The target was a DinB family protein from Streptosporangiaceae.

Target sequence: MTSPRELPADVAHVQDMRDFAAYLEIMADDFDADRADWERQRREGKQFVDGRWSSMYVGDFLRTWAAWLADGCLREGAPVKDDVDPLTWQSLALQIHVAHLYE

Starting binder: MPSKEEQYEKKAVRNFRKVEEAAAEGISVEEYVRRKGFGENFIEIEELVERLYRARSKEEIEEALKVVAKYPRFRPIFEAAVRYLESR

The predicted pose of the binder on its target:
Amino acid sequence: MTSPRELPADVAHVQDMRDFAAYLEIMADDFDADRADWERQRREGKQFVDGRWSSMYVGDFLRTWAAWLADGCLREGAPVKDDVDPLTWQSLALQIHVAHLYE
Amino acid sequence: MPSKEEQYEKKAVRNFRKVEEAAAEGISVEEYVRRKGFGENFIEIEELVERLYRARSKEEIEEALKVVAKYPRFRPIFEAAVRYLESR
């Protein structure tokens, strides 16, 4: 009866490698659209422009992902979050979902 | 090409939108963070964002920013956040 409330809907549908590959394509398209929306608003003269992705560069995205793991998932080198350990296609999608929102 | 400063400004605005979105849904920022999949591991940062968003005086801003010393990675984002607050 009670649905899992801890998983975003787009992550909850990821079960296997094919689902994960499709998820990556959706995320890449969203990233590109987000960057285009941000750039358009900047050309319109807006300074403090919002967006859906926290990062604008792959390096920052990877760094942010690492920071999220370090800040809350690892304690003295060990994972503390059950939903990302053990590693599954779904838990990997969850990490990417969180990393694109994290700072 | 977006500069580092522009990236920090985007992150600052996004943080304040979390507060606005949580309020629009009638839920706490804590519940909003949980729903988005961040987990509770960053509740202190989200609480800092909310305190800064609602601050009405220089003293309140300075008090909220004391927590940033514990999280130096977030410092440039919160400096941009203060510039945003001063611009509105």
């Amino acid at each position: 009866m009670t649905s899992p409330r801890e998983l975003p809907a787009d992550v909850a549908h990821v079960q296997d490698m094919r689902d994960f590959a499709a998820y990556l394509e959706i995320m890449a398209d969203d990233f590109d659209a987000d960057r285009a929306d941000w750039e358009r608003q900047r050309r319109e003269g807006k300074q403090f422009v919002d967006g859906r992705w926290s990062s604008m560069y792959v390096g920052d995205f990877l760094r942010t992902w690492a920071a999220w793991l370090a800040d809350g998932c690892l304690r003295e080198g060990a994972p503390v979050k059950d939903d990302v350990d053990p590693l599954t296609w779904q838990s990997l999608a969850l990490q990417i979902h969180v990393a694109h929102l994290y700072e | 090409m977006p500069s580092k400063e522009e990236q920090y400004e985007k992150k600052a605005v996004r943080n304040f939108r979390k507060v606005e979105e949580a309020a629009a849904e009638g839920i706490s920022v804590e519940e909003y963070v949980r729903r988005k999949g961040f987990g509770e591991n960053f509740i202190e940062i989200e609480e800092l964002v909310e305190r800064l968003y609602r601050a009405r005086s220089k003293e309140e801003i300075e008090e909220a920013l004391k927590v940033v010393a514990k999280y130096p990675r977030f410092r440039p984002i919160f400096e941009a956040a203060v510039r945003y607050l001063e611009s509105r």

All structures and binding changes described here were predicted by computation, and none was observed experimentally.

The first variant, K11N with Y84T, was predicted to be strongly deleterious. Binder K11 had formed a salt bridge with target D60 and a hydrogen bond to the backbone of target S54, while binder Y84 had rested against target F48. The shorter replacements probably could not reach these partners, although the variant could not be placed reliably on the target.

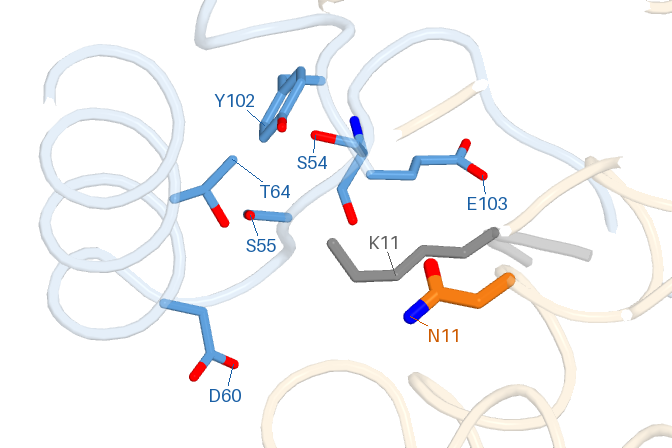
K11N, with the old side chain in gray, the new one in orange and target residues, including S54 and D60, in blue. These views use one predicted model apiece and draw its polar contacts as dashes; the discussion ignores those that don't recur across predictions.

K10R with K36R was predicted to be neutral and was not kept. Like the lysine, binder R10 paired with target D34 and hydrogen-bonded to the backbone of target W53, suggesting that either positive side chain suited this site. Binder position 36 made no lasting contact in either form.

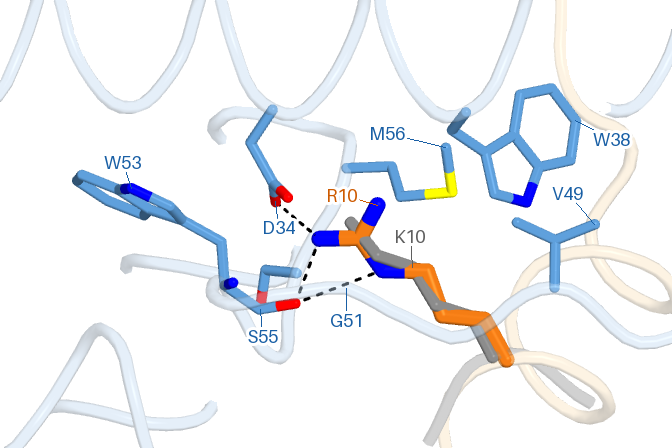
K10R near target D34, W53 and M56.

Combining E6K and R73N was predicted to be highly deleterious. Binder E6 had paired with target R42, and binder R73 with target D71. No dependable complex emerged, plausibly because one mutation set like charges together and the other removed a complementary charge.

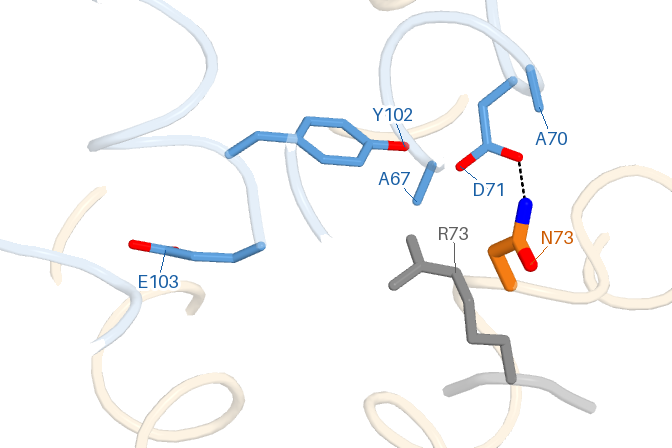
R73N near target A67, D71 and E103.

The prediction for K10E with Y84K was strongly deleterious, and the binding mode was uncertain. Glutamate at binder position 10 may have been repelled by target D34 and D50, both contacted by the original lysine. Y84K, however, also removed an aromatic neighbor of target F48.

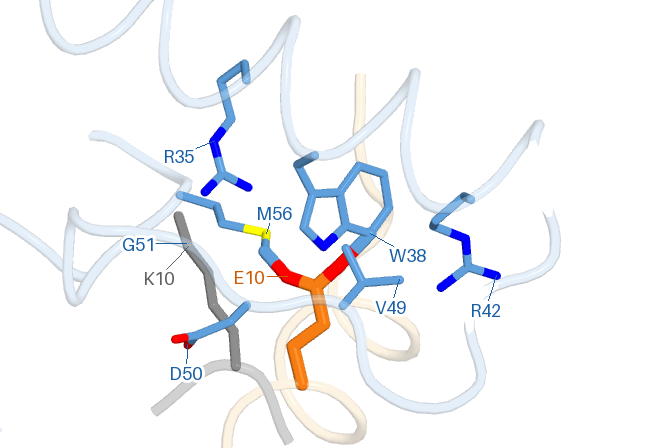
K10E near target W38, D50 and M56.

I77L with A80L was predicted to be markedly deleterious. Binder position 77 lost a marginal contact with target E103, while position 80 only grazed target F48 before and after. These small differences did not explain the result.

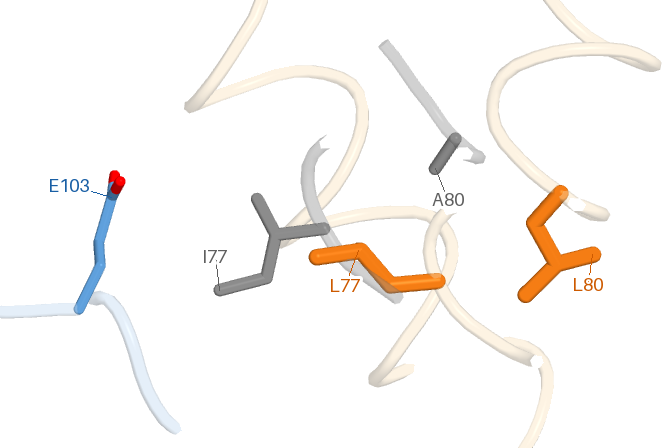
I77L and A80L with target E103.

Together, E9N and K18Y were predicted to be strongly deleterious. Binder N9 still lay against target F48, but binder position 18 exchanged a salt bridge with target E103 for a glancing contact with L101. Binder R14 also lost its hydrogen bond to target G51, and binder R73 its salt bridge with target D71, so the cost may have been partly indirect.

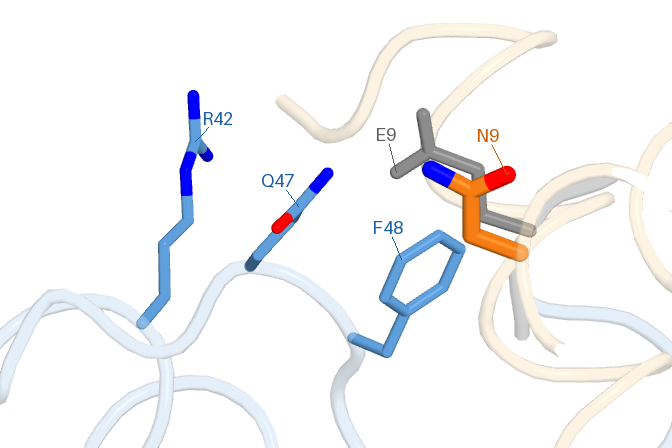
E9N near target Q47 and F48.

A variant carrying K11Y and G37E was predicted to be severely deleterious and had no well-defined placement. Tyrosine could not reproduce the salt bridge from binder K11 to target D60. G37E added bulk and charge to a binder loop that had skimmed the hydrophobic target V98, which may also have mattered.

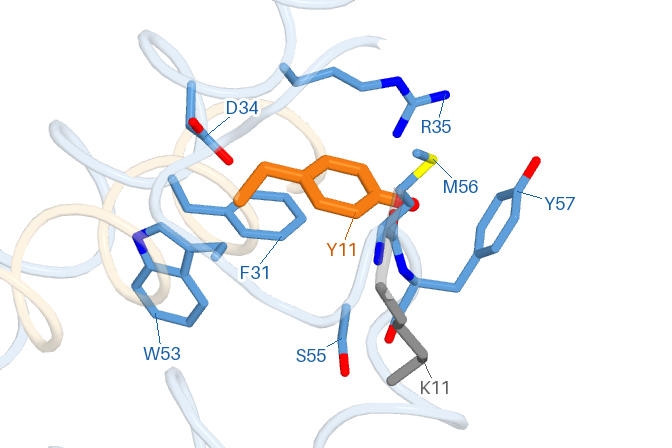
K11Y, overlaid on the earlier design's pose, near target W53, M56 and Y57.

Q7L with K18D was predicted to be highly deleterious, leaving the complex unresolved. The side chain of binder Q7 had hydrogen-bonded to the backbone of target M56, which leucine could not do. Aspartate at binder position 18 may have repelled target E103, the lysine's former partner.

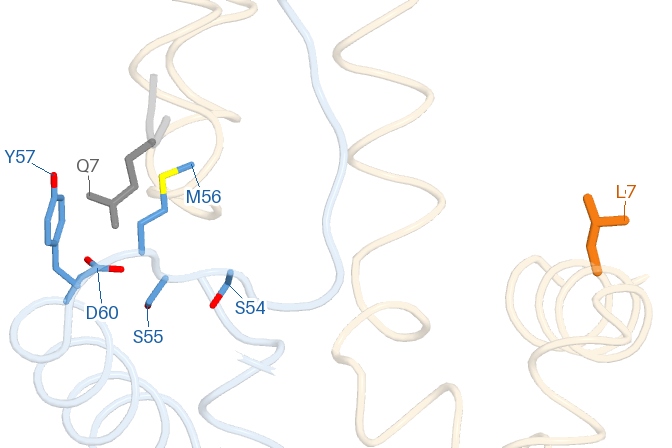
Q7L, overlaid on the earlier design's pose, near target M56 and D60.

For E6V with R17W, the predicted effect was strongly deleterious. Hydrophobic side chains replaced the binder's salt-bridge partners for target R42 and D50, respectively. Losing these charge pairs was a likely cause, but no trustworthy structure showed the new contacts.

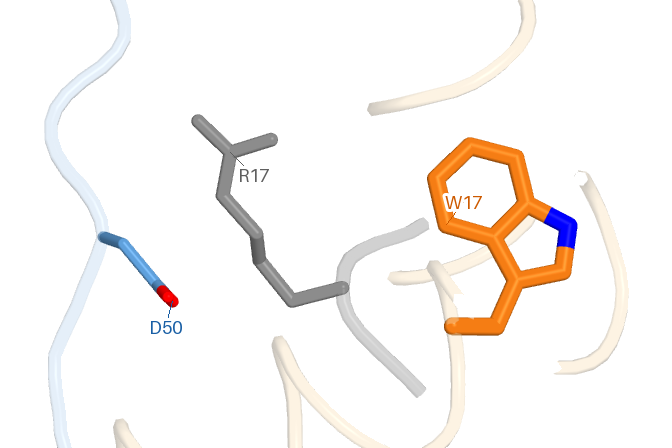
R17W, overlaid on the earlier design's pose, with target D50.

E9R with F74Y was predicted to be beneficial and replaced the starting binder as the best design so far. Binder R9 kept the contact with target F48 and added a hydrogen bond to the backbone of Q47, a role suited to a long hydrogen-bond donor. Binder Y74 only brushed target Y102 and E103, whereas the phenylalanine had packed against E103. Target E103 also gained a hydrogen bond from binder N15 and lost its salt bridge with binder K18, which therefore seemed dispensable. Neither mutation could be credited alone.

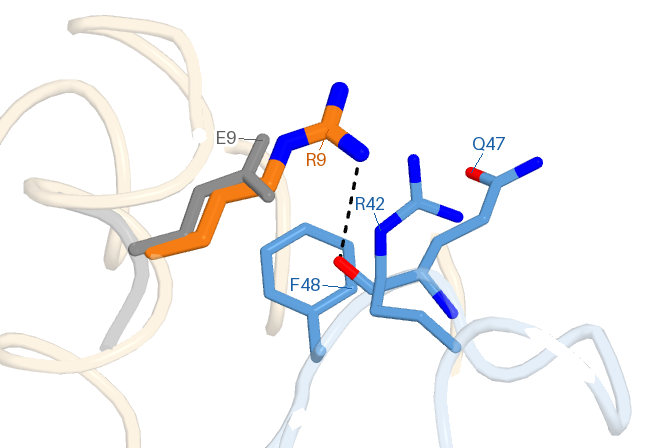
E9R near target Q47 and F48.

On this new background, R17F with N41Q was predicted to be severely deleterious, with no convincing bound arrangement. Phenylalanine could not maintain the salt bridge from binder R17 to target D50, and lengthening binder N41 may have disturbed its hydrogen bond to target E103.

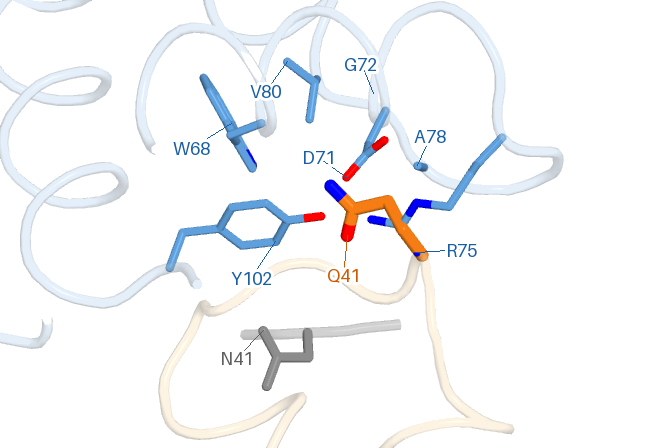
N41Q, overlaid on the earlier design's pose, near target D71, R75 and Y102.

The pair K18M and F42M was predicted to be beneficial and was carried forward. Binder K18 by then had no stable partner, and M18 lightly touched target L101. Binder M42 lay against target Y102, whereas the phenylalanine had contacted D71 and R75. In the binder loop, G37 gained a backbone hydrogen bond to target W68, and F38 gained contact with target L101. The flexible methionines may have helped this loop settle against a hydrophobic patch.

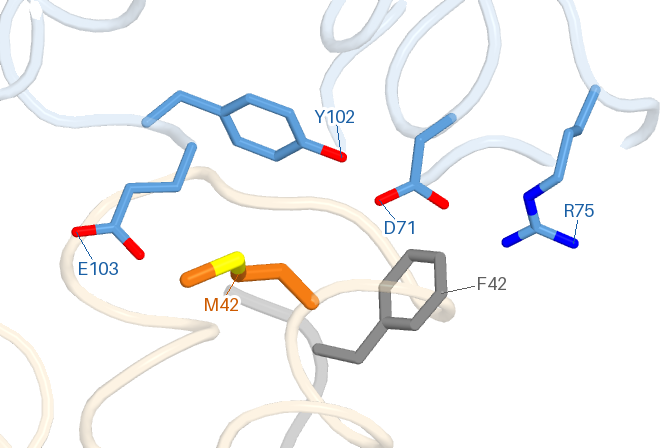
F42M near target D71, R75 and Y102.

Adding E40G and L65A was predicted to be strongly deleterious. The backbone of binder E40 had hydrogen-bonded to target D71, whereas glycine merely grazed target Y102. Binder position 65 had no persistent target contact before or after. Glycine may have loosened its helix, or alanine may have weakened the binder's internal packing.

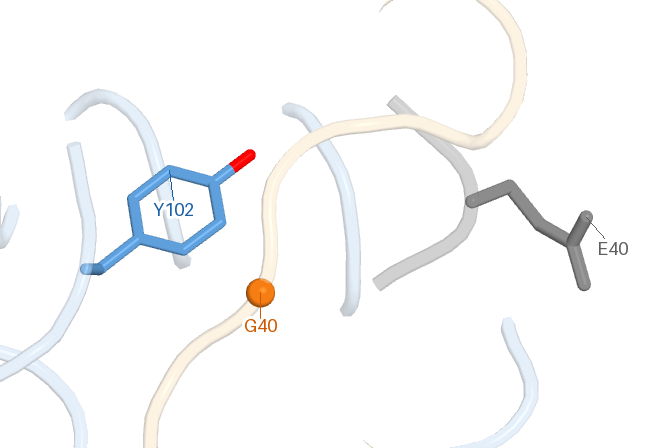
E40G near target Y102, with the old binder overlaid on the new pose.

E31D with R73H was predicted to be markedly deleterious. Binder position 31 made no sustained contact in either form. Binder R73 had hydrogen-bonded to target T64 and the backbone of E103, whereas histidine bonded to target D71 and Y102. Farther away, binder P2 lost contacts with target R35 and Y57, suggesting that the new bonds came with a poorer fit elsewhere.

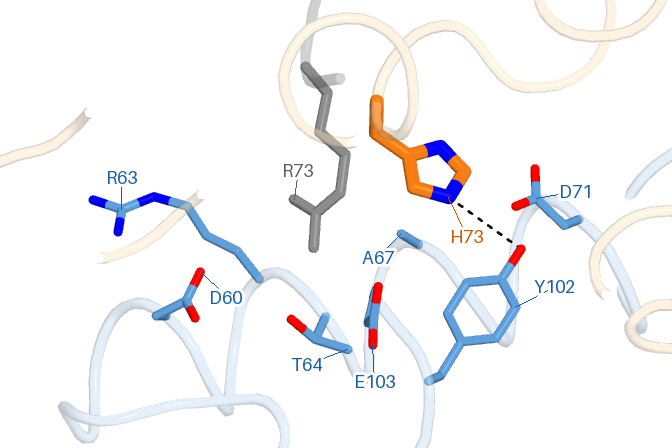
R73H near target T64, D71, Y102 and E103.

For R14Y with R34H, the prediction was highly deleterious, and the binder's position was uncertain. Binder R14 had hydrogen-bonded to the backbones of target G51, R52 and L101 and formed a salt bridge with E103, a network tyrosine was unlikely to reproduce. Binder R34 had touched target T2, so its replacement may have contributed.

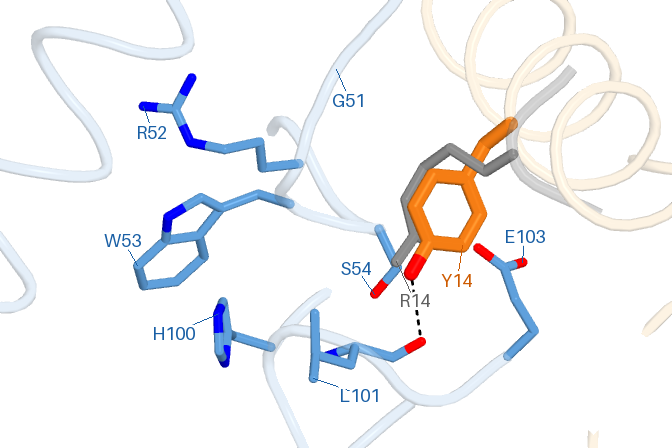
R14Y near target G51, R52, L101 and E103.

R9H with R73I was predicted to be strongly deleterious. Binder H9 retained contact with target F48 but lost the hydrogen bonds to Q47, and binder I73 lost those to target T64 and E103. The reach and hydrogen bonding of arginine probably mattered at one or both sites.

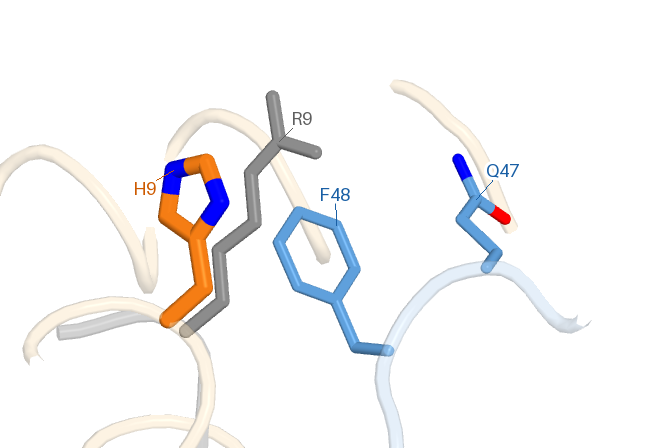
R9H near target Q47 and F48.

F38L with N41K was predicted to be beneficial, and both were kept. Binder L38 preserved hydrophobic contact with target L101 and Y102, though not V98. Binder K41 formed a salt bridge with target D71 in place of the asparagine's backbone hydrogen bond. This charge pair may have helped offset hydrogen bonds lost by binder K11 and R14, but the two mutations were not tested separately.

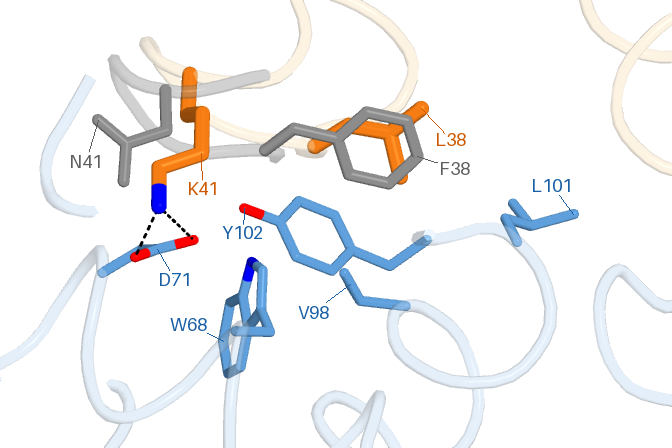
F38L and N41K near target D71, L101 and Y102.

The best design overall thus carried E9R, K18M, F38L, N41K, F42M and F74Y, a combination predicted to be strongly beneficial relative to the start.

Final binder: MPSKEEQYRKKAVRNFRMVEEAAAEGISVEEYVRRKGLGEKMIEIEELVERLYRARSKEEIEEALKVVAKYPRYRPIFEAAVRYLESR

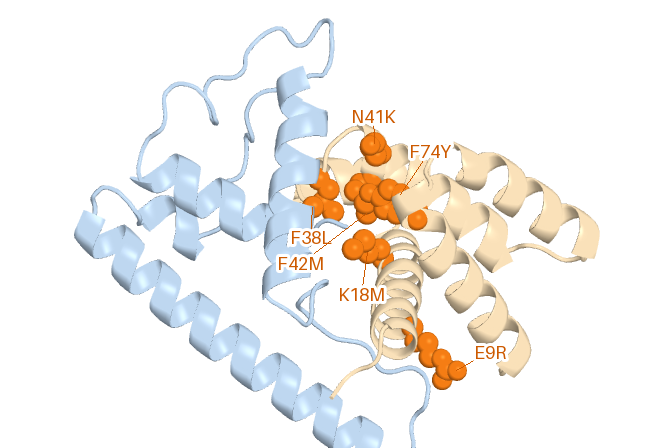
The final complex, with the target in pale blue, the binder in pale orange and side chains that differ from the start as orange spheres.

The predictions favored a binder whose first helix matched the target's charges: binder E6 with target R42, and binder K10, K11, R14 and R17 with target D34, D60, E103 and D50, respectively. Binder position 10 also accepted arginine, and arginines at 9, 14, 17 and 73 reached the target backbone. Around these polar contacts, the favored design placed binder V13 and Y84 against target F48, and the nonpolar binder L38 and M42 at the patch formed by target L101 and Y102. Binder K41 paired with target D71, and binder Y74 hydrogen-bonded to the backbone of target E103.

The predictions argued against reversing or removing the first helix's matched charges, shortening binder R73, and introducing glycine or smaller hydrophobic residues into the supporting helices. Because every variant carried two mutations, these preferences applied most firmly to the combinations tested.